Designing a minibinder against CheX

The target was the chemotaxis protein CheX from Paludibaculum, or possibly one domain of it. Its binding site was mostly helical and placed acidic side chains beside a surface rich in leucine and methionine.

Target sequence: MATQSGITSVEDIELQQIVSSVFQLMMGVEVEQVDRAWSPQPDHLAATICLKGSWSGELMLETSPQSACRLTGLFLAMDPPGEVDDEVHDVLGEITNMIGGNYKCALAPGATISIPSVTPALERLPSLASSLADRKAFACADDVFWIVRVTSA

Starting binder, 63 residues: LTEDDKRRAKLVKRRMIIILREMDGDPSDEEIEEMRQKLKDIPGENLPLFDELFDDALKEARQ

The predicted pose of the binder on its target:
């Protein structure tokens, strides 16, 4: 079923499977989609990729600095960094690249995919808060992140 | 290789080493090749020289 975003229920199911597979295969952890509303937070990070092709738009991973650090610790099998640094940015970017690449293969074959850009979430606020954005919350233990898709006009 | 490609390769290799070290026991050649294909089959991985990177990670994991 399509929403105001233009995202169908089939695409939602594929996204859930992709996120679960990436986390299980690359990090050895389970994630579940949860019912948690997104709201703008001044200190959150967003990792953004752009797809251009049969589907064009932005795919963003948005999360708290604490969750970004804990995801980094999981990815690298180490204690979470005490603060966001370049390594945390690199890990968020790579997780987002893996999700985006799987999304491309399943739902946007032939699309080009950008290098991920990791920024403060406030720099992406027009996309993240768009009335056309589709926002899905996922939980890895107590850490929540959002996958946000915005189809290009 | 771009600087971004090099950064990605270093990060992915670190994760590969962890995955390979967490494989229990003395994994067979078949089990190792199954893992290579699983990790290689992640779509959208624009990581040049994946097989070389995996071989390097395997060598390091065995140390």

All structures and binding outcomes here were computed, and none came from experiment.

The binder's first helix lay across target Phe75, Leu76, Glu87, Asp90 and Glu94, while its second met target Leu25 and Met26. Each binder mutant was made from, and compared with, the best design so far, called the template.

Arg14→Lys/Ile18→Met, in the first helix, weakened the modelled interaction. Arg14 had rested on target Leu76 and formed a salt bridge with Glu87, whereas lysine hardly reached either. Met18 kept target Ala77 but lost Leu76, and binder Arg15 lost its hydrogen bond to target Leu74. The cost could not be divided between the mutations.

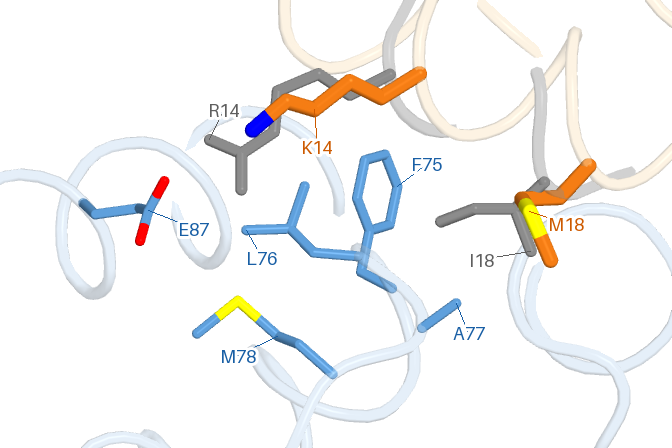
Arg14→Lys/Ile18→Met near target Leu76, Ala77 and Glu87, with old side chains gray, new ones orange and target residues blue. These views use one predicted model apiece and draw its polar contacts as dashes; the text follows the consensus of the predictions, so the two can differ.

Leu11→Arg, in the same helix, made the predicted interaction much weaker. Leucine had nestled among target Phe75, Asp90, Val91 and Glu94. Arginine formed salt bridges with the acids but abandoned Phe75 and Val91, suggesting that charge pairing could not replace a nonpolar fit.

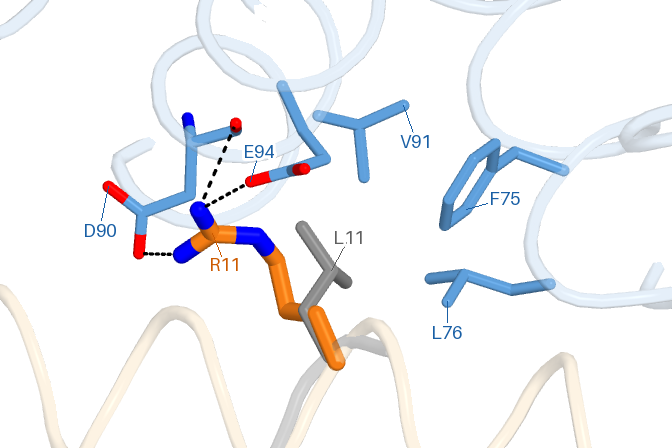
Leu11→Arg with target Phe75, Asp90, Val91 and Glu94.

Gly44→Leu, in the loop after the second helix, left the modelled interaction about the same. Glycine had only grazed target Gly101 and Cys105. Leucine reached target Met98 and its neighbours gained contacts, but binder Arg7 stopped packing against target Asp90. The template was retained.

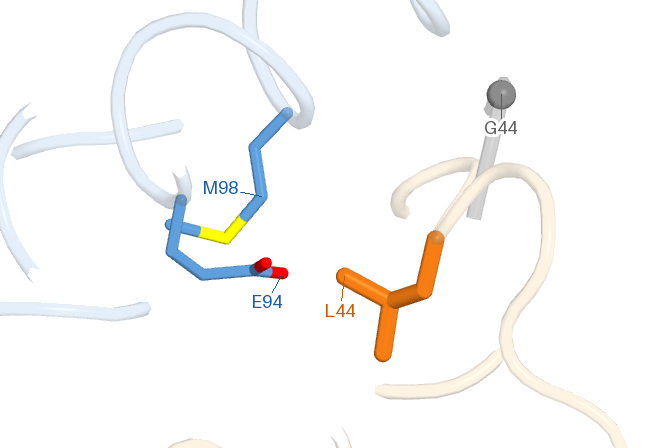
Gly44→Leu near target Glu94 and Met98, with the old binder laid onto the new pose.

With Arg15→His, in the first helix, the computed interaction became weaker. Arginine had hydrogen-bonded to the target backbone at Met26, Leu74 and Phe75. Histidine kept only the Met26 bond, and the binder shifted. Its shorter side chain probably could not span these backbone groups.

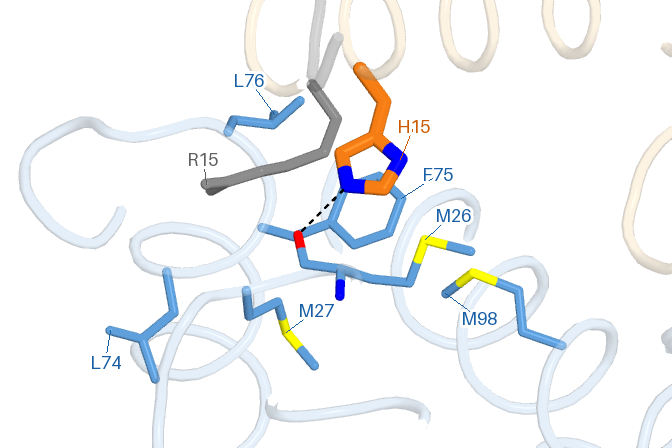
Arg15→His with target Met26, Met27, Leu74 and Phe75.

Leu11→Phe greatly weakened the modelled interaction. The ring kept target Asp90 and Val91 but exchanged Phe75 and Glu94 for Leu76 and Glu87. Being hydrophobic was apparently not enough without leucine's size and shape.

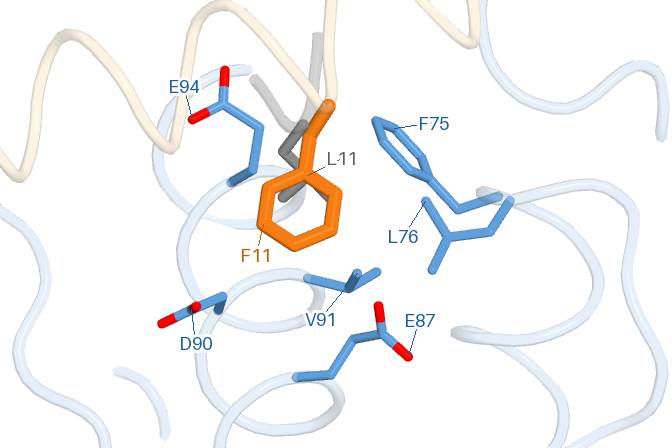
Leu11→Phe with target Phe75, Leu76, Glu87 and Val91.

Leu39→Gly, in the second helix, made little difference to the predicted interaction and was not kept. Leucine had merely brushed target Leu25 and Met26, so there was probably little to lose. Glycine made no lasting contact, while binder Met16 came against target Met26.

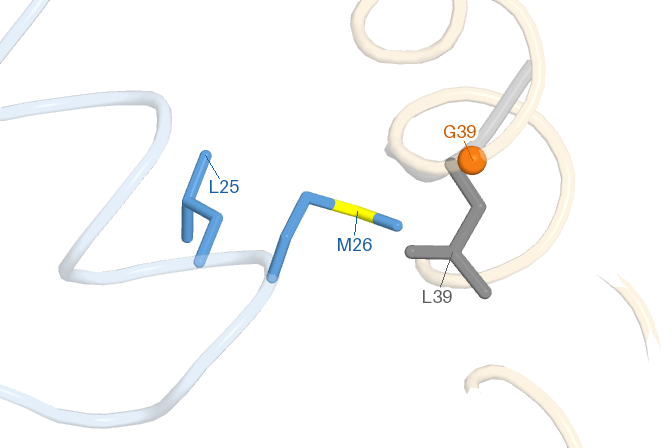
Leu39→Gly beside target Leu25 and Met26.

After Arg8→Tyr, in the first helix, the modelled interaction was far weaker. Arginine had formed a salt bridge with target Glu94, which neutral tyrosine could not supply. That loss was a plausible cause, but the mutant could not be placed reliably, leaving its contacts unknown.

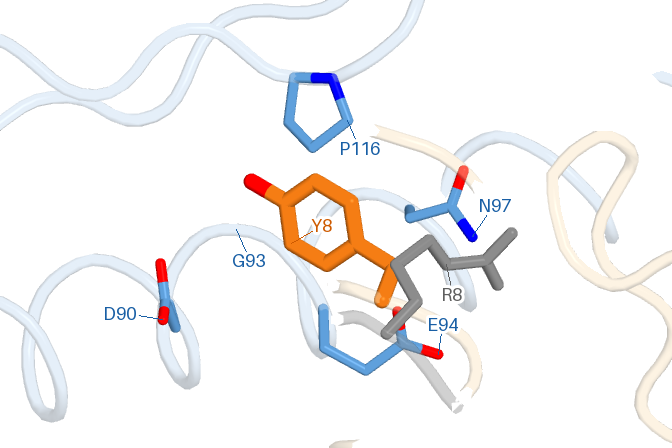
Arg8→Tyr with target Asp90, Glu94 and Asn97.

Leu39→Ile strengthened the modelled interaction. Isoleucine settled against target Met26, which leucine had only skimmed, and binder Glu45 gained contact with target Ile113. Branching nearer the backbone may have suited this nonpolar surface. This mutant became the template.

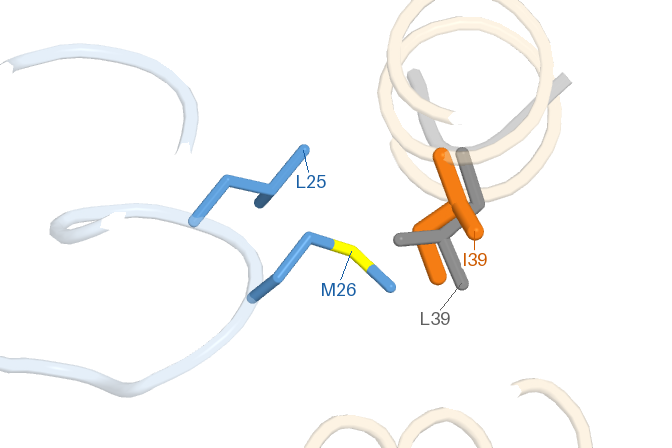
Leu39→Ile beside target Leu25 and Met26.

Arg7→Lys/Arg8→Lys, in the first helix, gave a much weaker predicted interaction. Lys7 preserved the salt bridge to target Asp90, but Lys8 lost the one to Glu94 while still touching it. Binder Ile42 also lost contact with target Val22 and its backbone hydrogen bond to Asn102. Positive charge alone seemed insufficient, although neither mutation was tested separately.

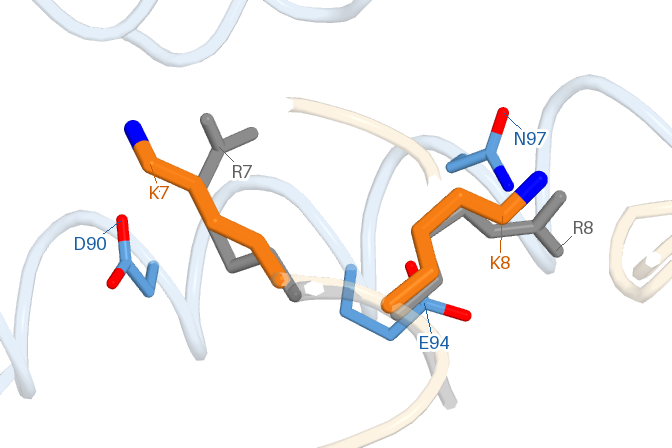
Arg7→Lys/Arg8→Lys with target Asp90, Glu94 and Asn97.

The computed interaction weakened sharply with Leu11→Gln. Glutamine stayed against target Asp90 and Val91 but lost Phe75 and Glu94. Though similar to leucine in size, it presumably brought an unwelcome polar amide to a partly hydrophobic spot.

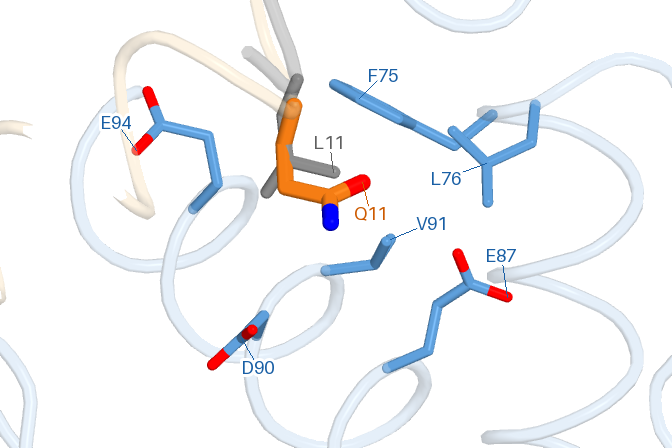
Leu11→Gln with target Phe75, Asp90, Val91 and Glu94.

Asp4→Tyr, early in the first helix, left the modelled interaction essentially unchanged. Tyrosine kept aspartate's contact with target Ile115 and added Pro116, while binder Arg7 ceased packing against target Asp90. The mutation was not carried forward.

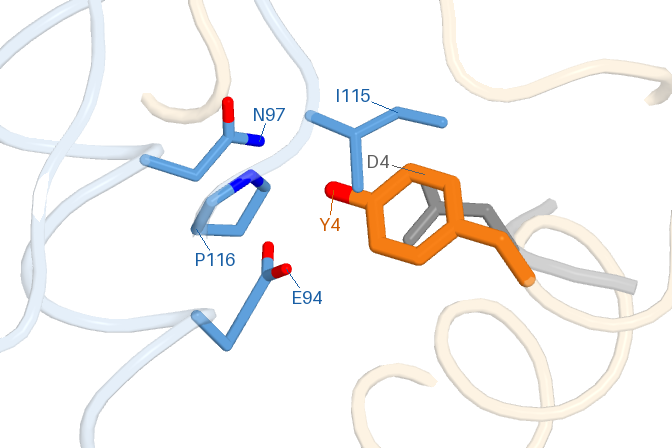
Asp4→Tyr near target Ile115 and Pro116.

With Pro43→Leu, at the end of the second helix, the predicted interaction grew stronger. Proline had scarcely reached target Asn97 and Met98, whereas leucine lay against Met98. This hydrophobic contact probably outweighed the lost packing between binder Leu11 and target Glu94. Leu43 joined Ile39 in the template.

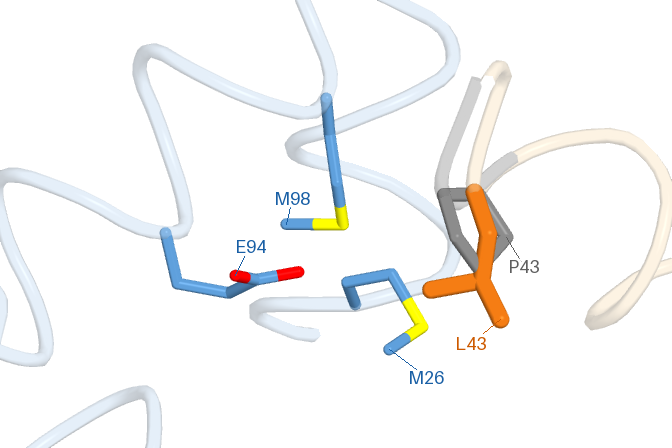
Pro43→Leu with target Met26, Glu94 and Met98.

Ile19→Asn/Glu45→Arg made the modelled interaction stronger. In the first helix, Ile19 had made only glancing contact, whereas asparagine hydrogen-bonded to the backbone of target Leu25. In the loop, Arg45 gave up glutamate's salt bridge to target Lys104, kept Ile113, reached Ile115 and hydrogen-bonded to Asn97. Binder Lys38 also gained contact with target Leu25. Either mutation or both could have been responsible, and both entered the template.

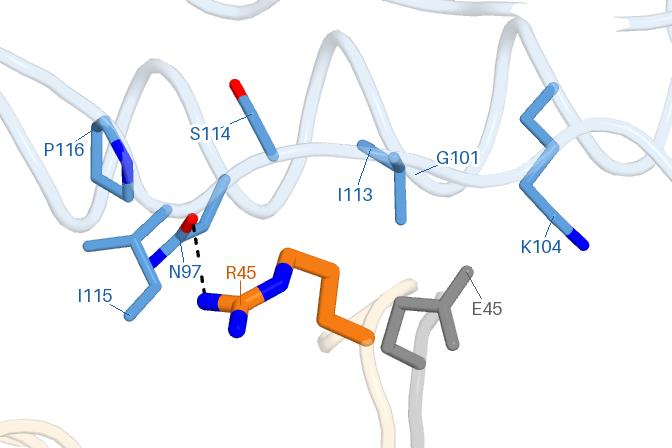
Glu45→Arg with target Asn97, Lys104, Ile113 and Ile115.

Leu11→Thr/Ile42→Asn weakened the computed interaction. Thr11 kept target Val91 and traded Asp90 for Phe75. In the second helix, Ile42 had covered target Ser21, Val22, Leu25 and Met26, with its backbone bonded to Asn102, but asparagine retained only Leu25 and Met26. Binder Asn19 and Leu43 also lost their contacts. Reduced hydrophobic packing was a likely cause, though it could not be assigned to one position.

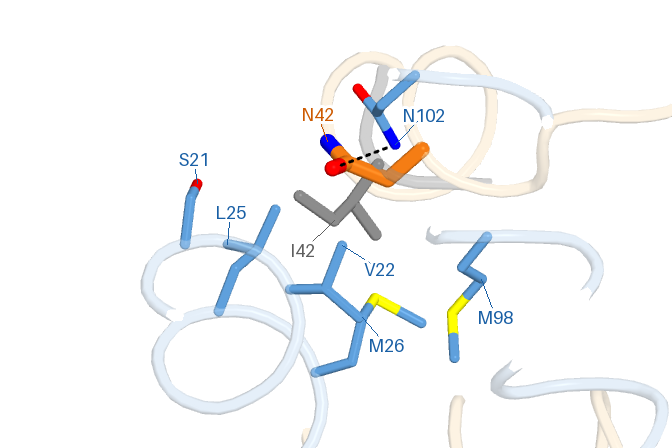
Ile42→Asn with target Ser21, Val22, Leu25, Met26 and Asn102.

The predicted interaction held roughly steady with Arg14→Met, and the template stayed as it was. Methionine kept target Leu76 but lost the Glu87 salt bridge, while binder Leu11 regained target Phe75. The bridge therefore seemed dispensable as long as packing remained.

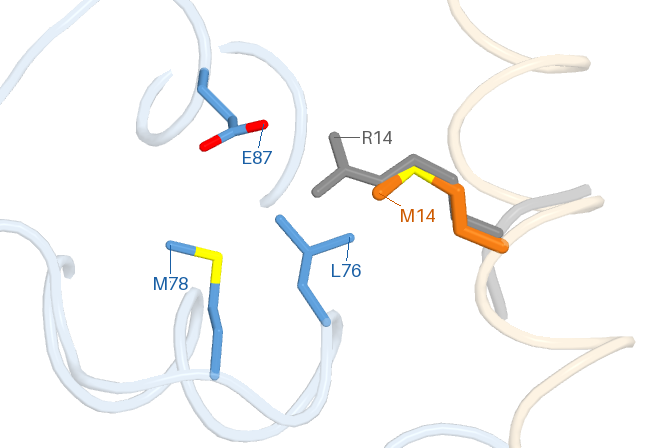
Arg14→Met near target Leu76, Met78 and Glu87.

Arg15→Lys/Ile42→Glu left the modelled interaction far weaker. Lysine bonded to the target backbone at Met26 and Phe75 but missed Leu74 and no longer touched Met27. Glutamate gained a hydrogen bond to target Ser21 but lost Val22, and binder Asn19, Ile39 and Leu43 lost contacts too. Lysine's smaller head group and glutamate's charge on a nonpolar patch may both have contributed.

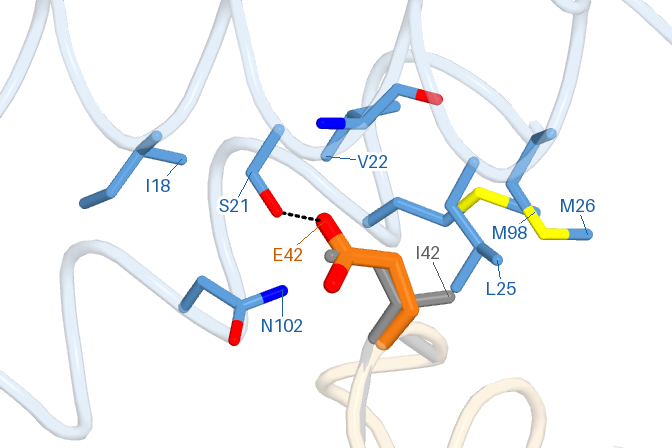
Ile42→Glu with target Ser21, Val22, Leu25, Met26 and Asn102.

Gly44→Pro produced a weaker predicted interaction. Glycine had hardly engaged the target, while proline pressed against its Asn97, Met98 and Gly101. However, packing was lost between binder Val12 and target Glu94, and between binder Arg45 and target Asn97. The contacts did not clearly explain the result, though proline may have constrained the loop unfavorably.

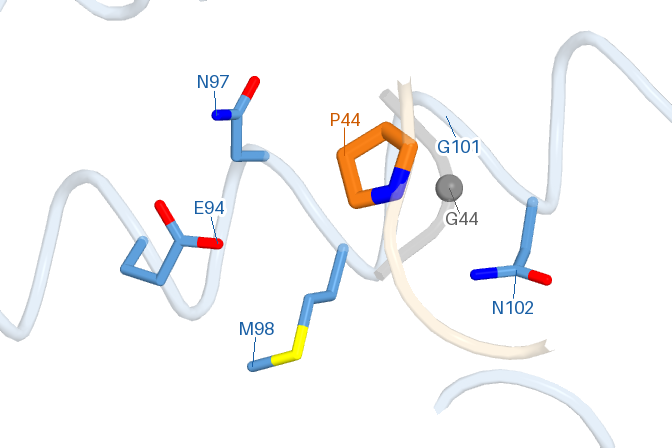
Gly44→Pro near target Asn97, Met98 and Gly101.

Asp41→Glu, in the second helix, had no clear effect on the modelled interaction and was not adopted. Both acids only grazed target Asn102, consistent with a position at the edge of the interface.

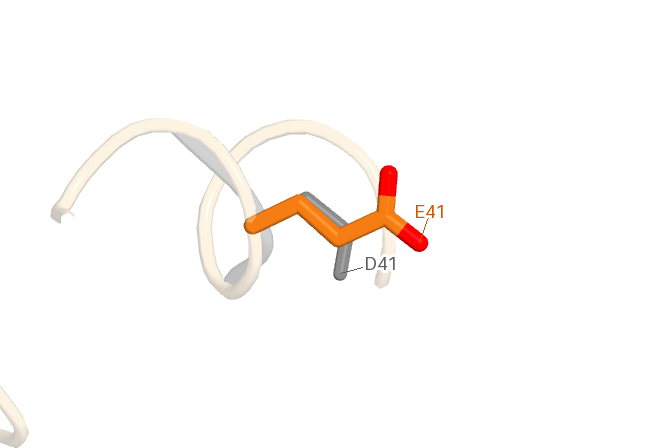
Asp41→Glu, with no target residue close enough to be drawn.

The best design overall carried Ile19→Asn/Leu39→Ile/Pro43→Leu/Glu45→Arg. Its modelled interaction was much stronger than that of the starting binder, and its interface was predicted with confidence.

Final binder: LTEDDKRRAKLVKRRMIINLREMDGDPSDEEIEEMRQKIKDILGRNLPLFDELFDDALKEARQ

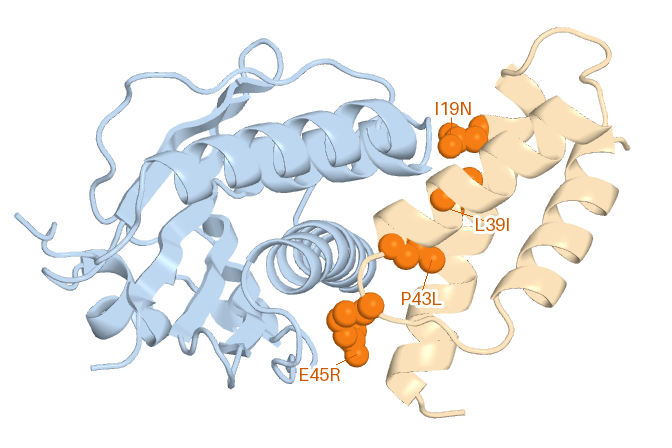
The final complex, with the target pale blue, the binder pale orange and side chains that differ from the start as orange spheres.

On the binder's first helix, the predictions favored arginine at position 8 to pair with target Glu94, and arginine at 15 to bond with the target backbone at Met26, Leu74 and Phe75. Position 11 did best with a medium-sized aliphatic side chain, leucine, against target Val91. Position 14 accepted arginine or methionine, each reaching target Leu76. On the second helix, they favored hydrophobic Ile39, Ile42 and Leu43 over target Val22, Leu25, Met26 and Met98. The hydrogen-bond donors Asn19 and Arg45 on the binder were favored as a pair.

The predictions disfavored charged, polar or aromatic replacements at binder position 11, tyrosine at 8, histidine at 15 and proline at 44. Lysine in place of interface arginines and polar residues at 42 also looked worth avoiding, although that evidence came only from double mutants. Extra contacts at 4 or 44 brought no predicted gain.